The starting design was a 92-residue minibinder set against a DUF2188 domain-containing protein from Methylobacterium. Nothing was assayed: every structure and every effect on binding described here was predicted by a model.

Target sequence: MEAEVDWSRYAVVHWTVDLQPDRGELRRCGRTRAFAGLAEAVLFATELNGPQRQTARVDCGGQTYHLPAIERFVTRSDFPHREESEAA

Starting binder sequence: NPELAGFDFESDRLQREAGVSERDAEGFAFHLELVMDPESTLAQLRESRRVLERILRAFERNPELANSEMGRFLKLLVRRARRVVREAERRN

A model of the two together, with the target as the first chain:
Amino acid sequence: MEAEVDWSRYAVVHWTVDLQPDRGELRRCGRTRAFAGLAEAVLFATELNGPQRQTARVDCGGQTYHLPAIERFVTRSDFPHREESEAA
Amino acid sequence: NPELAGFDFESDRLQREAGVSERDAEGFAFHLELVMDPESTLAQLRESRRVLERILRAFERNPELANSEMGRFLKLLVRRARRVVREAERRN
């Protein structure tokens, strides 16, 4: 039904964090983390808190996936970490 | 080789501290991924090398940044980018 996904392909996630949320001012810092596989990268992105998740991007195979695509990945029947993503 | 998996760093330092353009800072993760992906094309690798070299040069203008963990990582990354470009050129 859906196009095949190579869940084991190297992937990189970029998102922002709020360094000083308790002061009422947002000071955002970009973070980057590399993953050995797309499945792990996507799972990590879904486990970010709501504001961070809104800023998240997953780069894999020369493609950039933003939150709508990330959410579609985790709902696929072939997603390797389906049980873990639903618990998060 | 995914030996660089699990790295986590403050990529915002690219723009705020090193003066890297917003475009290059936002594209850093993309170009990092491309130089690690064995399926990247020569054109992709050349673009990534160029961007990563520009970022490293910005870090090298500030000795504190050049000697930081991020600065050292950038040197390794640029070395890899140059190597994978040379390897891809031999195949084409």

The binder's short strand, Gly6 to Phe9, paired backbone to backbone with target Thr32 and Ala34, while its Asp8 formed salt bridges with target Arg31 and Arg33. Its first helix began against target Gly30. Its second helix lay across target Tyr10, Val12 and Asp59, and Asp37 and Glu39 in the following loop reached target Arg9. This was the initial working design, and each mutant was made from, and compared with, the working design of the time.

Carrying glutamate 10 to tyrosine, the binder was predicted to bind more weakly than the starting design. The glutamate, in the loop after the strand, had rested against target Cys29 and Arg31. The mutant could not be placed reliably, but a neutral ring may have suited the arginine less well than an acid.

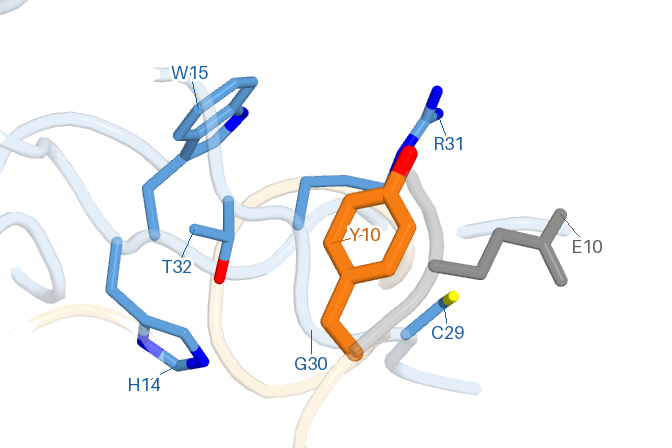
Glutamate 10 to tyrosine is overlaid on the earlier pose near target Cys29 and Arg31, with the old side chain gray, the new one orange and target residues blue. In every panel, a dashed line is a polar contact in that particular model; the text follows the consensus of the predictions, so the two can differ.

For predicted binding, aspartate 8 to glutamate together with aspartate 37 to serine was beneficial. The longer Glu8 kept the salt bridges to target Arg31 and Arg33 and also reached target Trp15. Ser37 gave up the salt bridge to target Arg9 and only grazed target Gly61. Neither replacement could be credited alone, and both entered the working design.

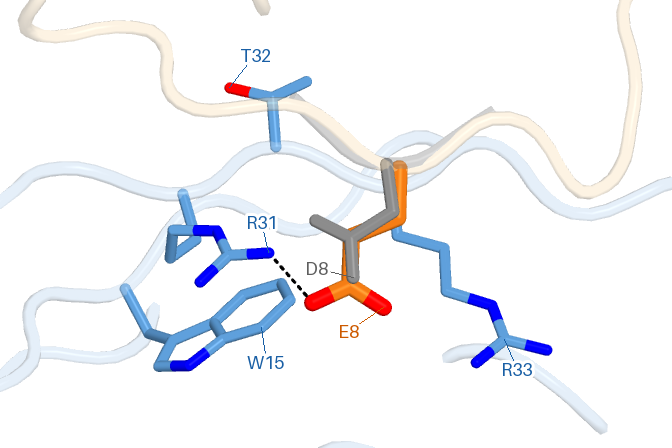
Aspartate 8 to glutamate is shown with target Trp15, Arg31 and Arg33.

With phenylalanine 9 to tryptophan and glutamate 33 to lysine, the computed binding outlook was negative. Phe9 had lain on target Thr32, while Glu33 in the second helix had touched target Val12, Asp59 and Cys60 and hydrogen-bonded to the backbone of target Gly61 and Gly62. No dependable pose emerged to show whether the larger ring or the reversed charge mattered.

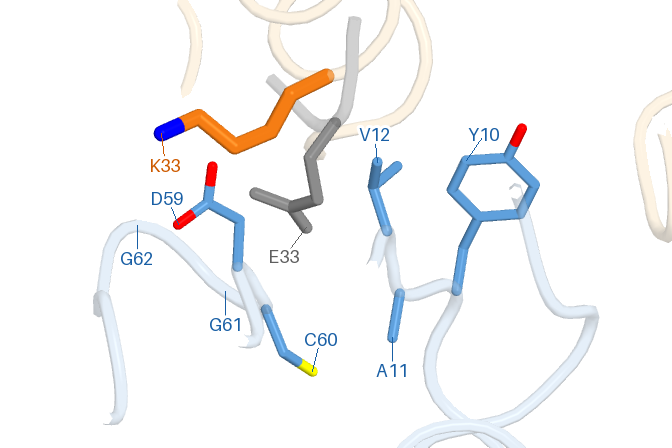
Glutamate 33 to lysine is shown with target Val12 and Asp59 to Gly62.

Leucine 32 to valine was modeled next, and it appeared to impair binding. Leu32, in the second helix, had leaned on target Val12. The mutant's placement was uncertain, but valine is shorter and less comfortable in a helix, and either property could have loosened this hydrophobic contact.

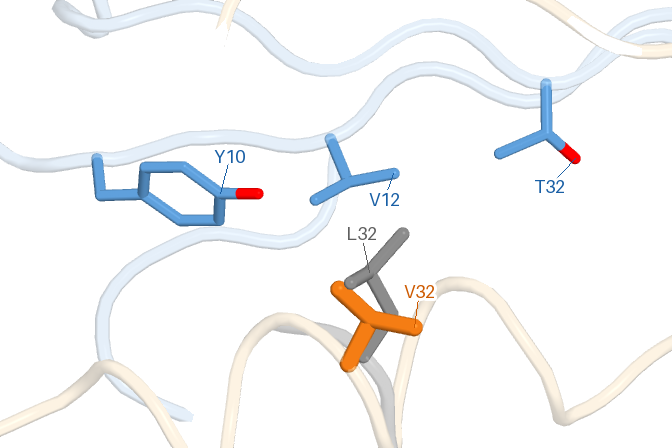
Leucine 32 to valine is shown with target Tyr10, Val12 and Thr32.

Carrying phenylalanine 7 to alanine, the binder was predicted to bind far more strongly, and it became the working design. Either residue contacted the target only through a backbone hydrogen bond to its Ala34. Nearby, binder Asp12 took over from Ser11 in bonding to target His14, and Ser11 gained a bond to the backbone of target Thr32. Removing the ring may have let the strand and first helix settle better, though the contacts at position 7 did not explain the gain.

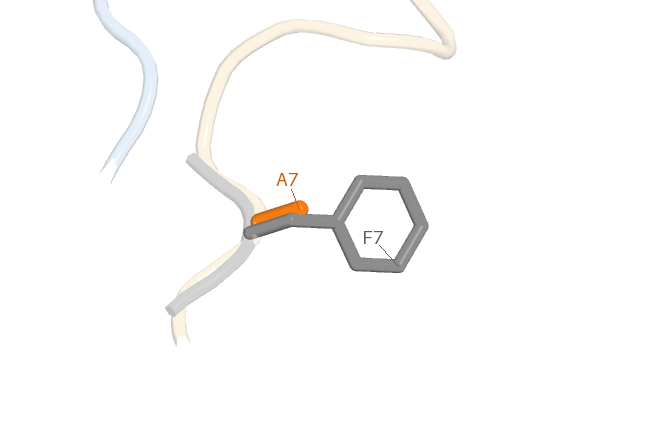
Phenylalanine 7 to alanine is shown, with no target residue near enough to draw.

For modeled binding, aspartate 12 to tyrosine with arginine 16 to threonine was severely detrimental. In the first helix, Asp12 had hydrogen-bonded to target His14 and Gly30, and Arg16 to the backbone of target Arg28. The mutant had no trustworthy pose, plausibly because this polar network was disrupted.

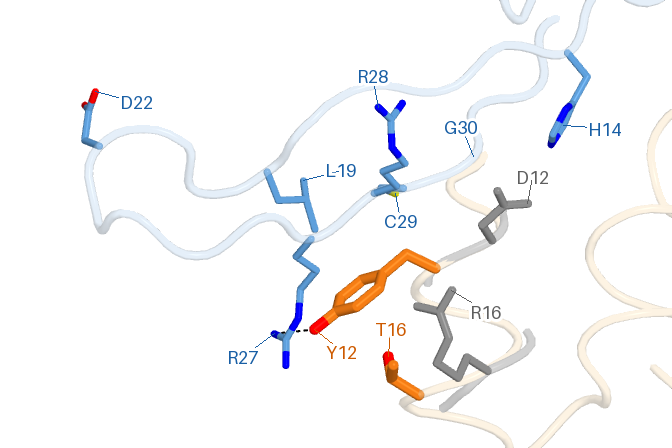
Aspartate 12 to tyrosine and arginine 16 to threonine are shown with target His14, Arg27, Arg28 and Gly30.

The predicted outlook for leucine 4 to alanine with methionine 36 to phenylalanine was strongly negative. Both original residues had met target Tyr10, Leu4 through a backbone hydrogen bond from the opening loop and Met36 by packing from the second helix. The new complex was too uncertain to separate their effects.

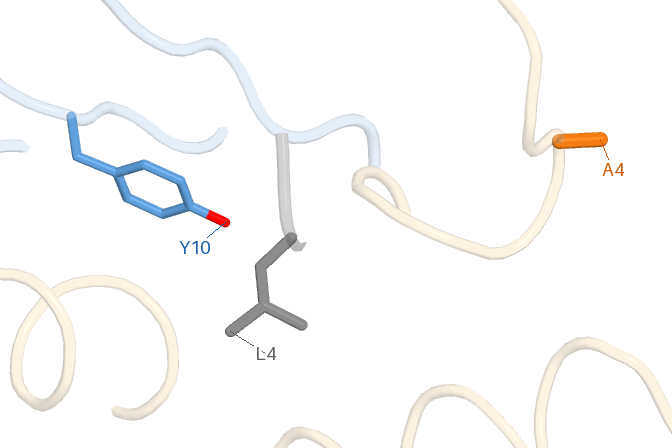
Leucine 4 to alanine is overlaid on the earlier pose beside target Tyr10.

When arginine 16 to glutamine was modeled alone, it appeared to impair binding greatly. It removed a positive charge near target Arg27, but Gln16 held no steady contact, and the bond to the backbone of target Arg28 disappeared. Binder Asp12 also lost its bond to target His14. The arginine's anchoring apparently outweighed any repulsion.

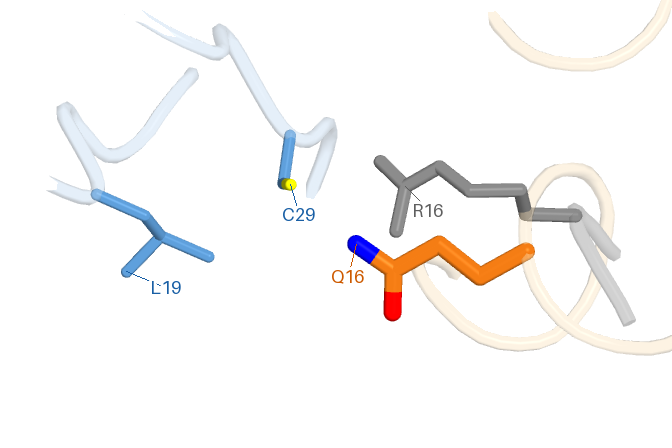
Arginine 16 to glutamine is shown near target Leu19 and Cys29, with the old binder overlaid on the new pose.

Carrying glutamate 10 to isoleucine and alanine 29 to isoleucine, the binder was expected to bind far more weakly than the working design. Glu10 had by then formed a salt bridge with target Arg31, and Ala29 in the second helix had just brushed target Val12, His14, Thr32 and Asp59. Lost charge pairing and crowding were both plausible, but no reliable pose supported either.

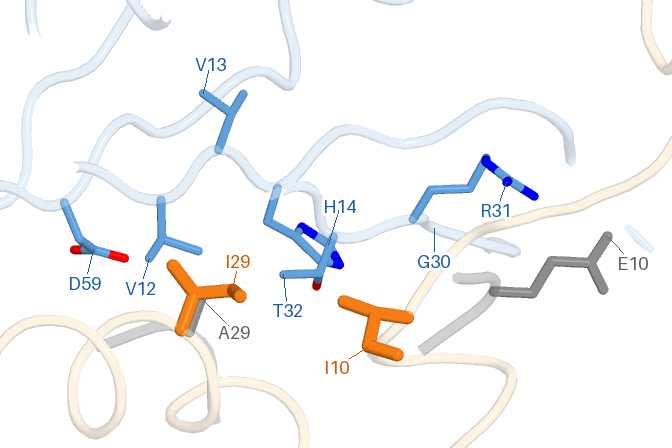
Glutamate 10 to isoleucine and alanine 29 to isoleucine are overlaid on the earlier pose near target Val12, Arg31 and Asp59.

For computed binding, returning glutamate 8 to aspartate was about neutral, and Glu8 stayed. Asp8 kept the salt bridge to target Arg31 but lost the one to Arg33 and the contact with Trp15. The extra reach therefore seemed dispensable here, hinting that Ser37 had contributed to the earlier paired gain.

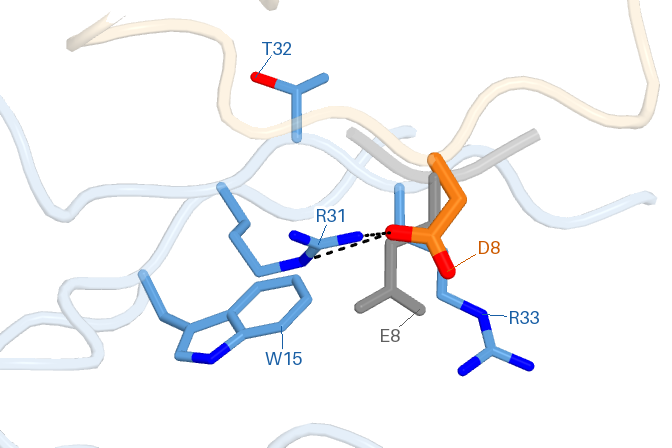
Glutamate 8 to aspartate is shown with target Trp15, Arg31 and Arg33.

Methionine 36 to phenylalanine, on its own, had a strongly negative predicted outlook. The flexible methionine had fitted against target Tyr10, perhaps in a way a rigid ring could not, although the mutant's position was unresolved. This replacement could thus have accounted for the earlier loss alongside leucine 4 to alanine.

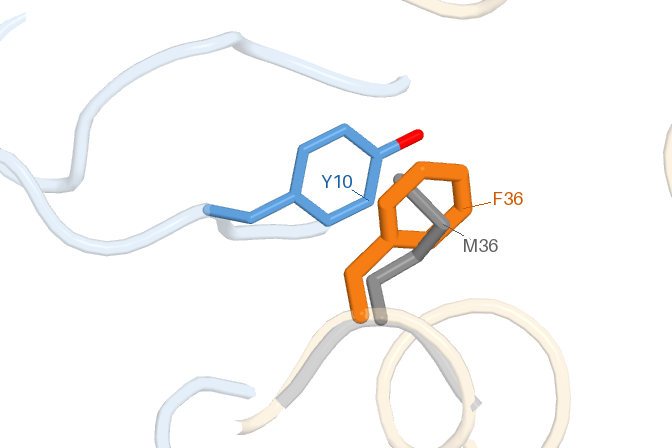
Methionine 36 to phenylalanine is shown beside target Tyr10.

Modeled together, glycine 6 to glutamate and glutamate 10 to aspartate appeared to weaken binding sharply, and gave no credible pose. Gly6 had paired with the backbone of target Ala34, and Glu10 with the charge of target Arg31. An added side chain may have disturbed the strand, or the shorter acid may have fallen short.

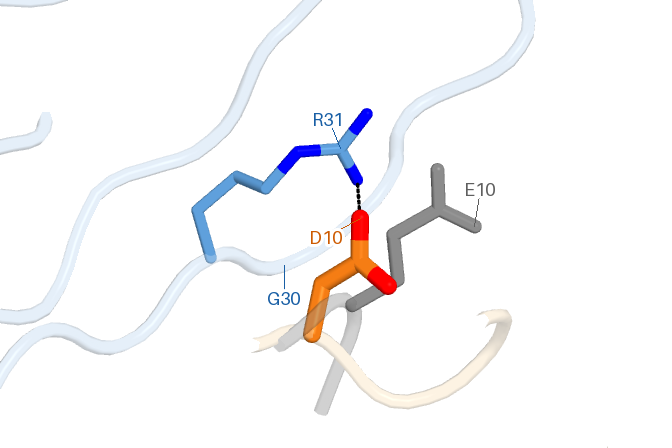
Glutamate 10 to aspartate is shown with target Gly30 and Arg31.

Carrying glutamate 8 to lysine, the binder formed a far weaker predicted interaction and could not be confidently positioned. Glu8 had paired with target Arg31 and Arg33, which would probably repel a lysine. Since aspartate had been tolerated, charge seemed to matter more than length.

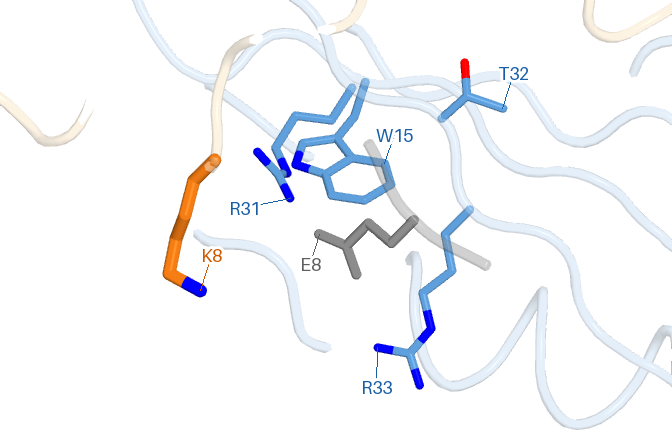
Glutamate 8 to lysine is overlaid on the earlier pose near target Trp15, Arg31 and Arg33.

For predicted binding, phenylalanine 30 to arginine with serine 37 to aspartate was highly detrimental. Phe30, in the second helix, had covered target Asp59 and Gly62, whereas Arg30 scarcely reached Asp59 despite its opposite charge. Asp37 regained the salt bridge to target Arg9, but binder Asp12 lost its bond to target His14. Lost ring packing was a possible cause, though neither replacement was isolated.

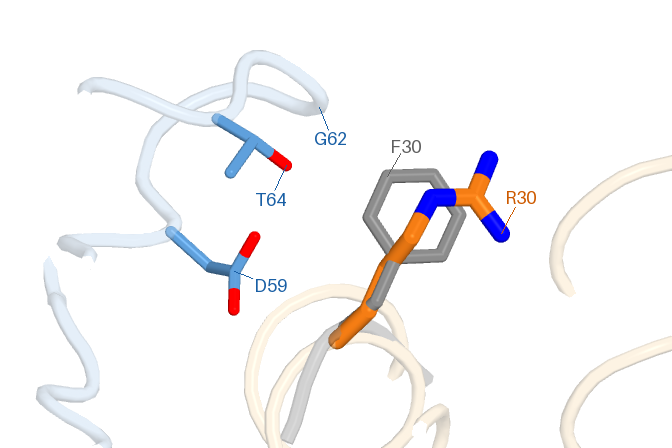
Phenylalanine 30 to arginine is shown with target Asp59, Gly62 and Thr64.

With glutamate 26 to aspartate and glutamate 33 to alanine, the computed binding outlook was positive, and both joined the working design. Asp26 traded a salt bridge with target Arg57 for one with target Arg28, while its backbone bonded to Arg57. Ala33 retained only the contact with target Asp59. Binder Leu4 and Leu32 now met target Tyr10, and Ala29 met target Val12, suggesting that shorter side chains let the second helix sit closer.

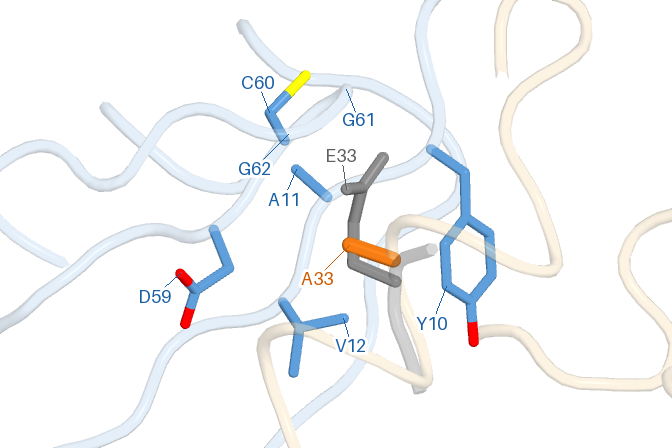
Glutamate 33 to alanine is shown with target Tyr10, Val12 and Asp59 to Gly62.

A mutant modeled with arginine 16 to proline and leucine 32 to phenylalanine appeared to bind far less well. Phe32 kept its contacts with target Tyr10 and Val12 and added Ala34, but Pro16 made no lasting contact, and binder Leu4 no longer lay against target Tyr10. Proline may have distorted the first helix as well as removing the arginine, though the ring could also have contributed.

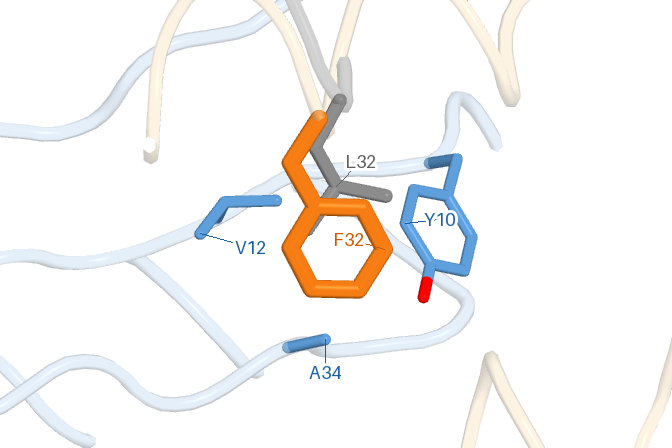
Leucine 32 to phenylalanine is shown with target Tyr10, Val12 and Ala34.

Carrying phenylalanine 9 to alanine and serine 11 to proline, the binder was predicted to bind much more weakly, with its placement in doubt. Phe9 had covered target Thr32, and Ser11 had hydrogen-bonded to target Gly30 and Thr32. Alanine lacks the ring, and proline lacks both the hydroxyl and the backbone amide hydrogen, so either could have undermined this junction.

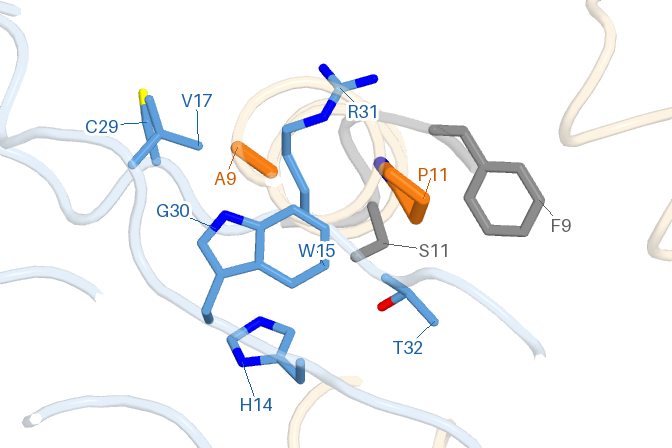
Phenylalanine 9 to alanine and serine 11 to proline are overlaid on the earlier pose near target His14, Gly30 and Thr32.

For modeled binding, alanine 29 to serine was roughly neutral and was not kept. Ser29 stayed against target Val12 and added hydrogen bonds to target Arg57 and Asp59, while binder Asp26 lost its salt bridge to target Arg28. These changes may have offset each other.

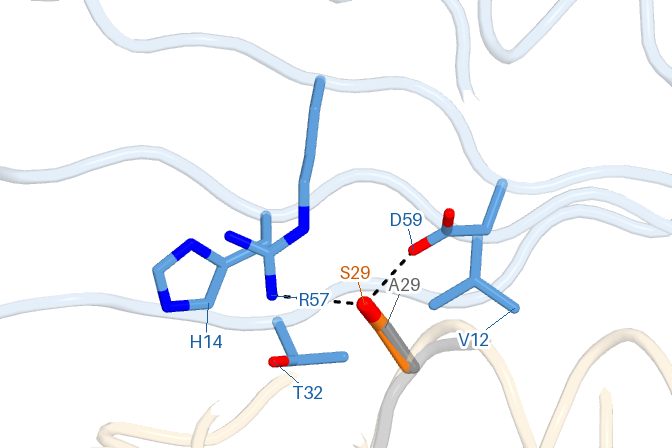
Alanine 29 to serine is shown with target Val12, Arg57 and Asp59.

The best design overall carried phenylalanine 7 to alanine, aspartate 8 to glutamate, glutamate 26 to aspartate, glutamate 33 to alanine and aspartate 37 to serine. It was predicted to bind far better than the start, with a confidently modeled interface.

Final binder sequence: NPELAGAEFESDRLQREAGVSERDADGFAFHLALVMSPESTLAQLRESRRVLERILRAFERNPELANSEMGRFLKLLVRRARRVVREAERRN

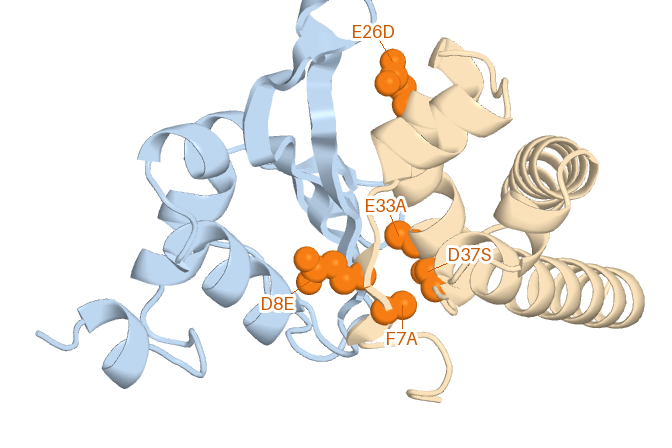
The whole final complex is shown with the target pale blue, the binder pale orange and side chains that differ from the start as orange spheres.

The predictions favored a binder strand paired with target Thr32 and Ala34, with a small residue at binder position 7, either acid at 8 facing target Arg31 and Arg33, and glutamate at 10. In the first helix they favored Arg16 reaching the backbone of target Arg28, despite the like charge nearby. Binder Gly6, Phe9, Ser11 and Asp12 also carried this part of the interface, though they were only replaced in pairs. Along the second helix, the predictions favored Leu32 and a flexible Met36 against target Tyr10 and Val12, and accepted alanine or serine at 29. Paired replacements gave less direct support to Asp26, Phe30, Ala33 and Ser37.

The clearest things to avoid in the binder were phenylalanine at 7 or 36, a positive charge at 8, tyrosine at 10, valine at 32 and loss of Arg16, with proline in the first helix also suspect. Added hydrogen bonds or salt bridges did not reliably improve predicted binding, whereas every improvement included a side chain made smaller while the strand pairing was preserved.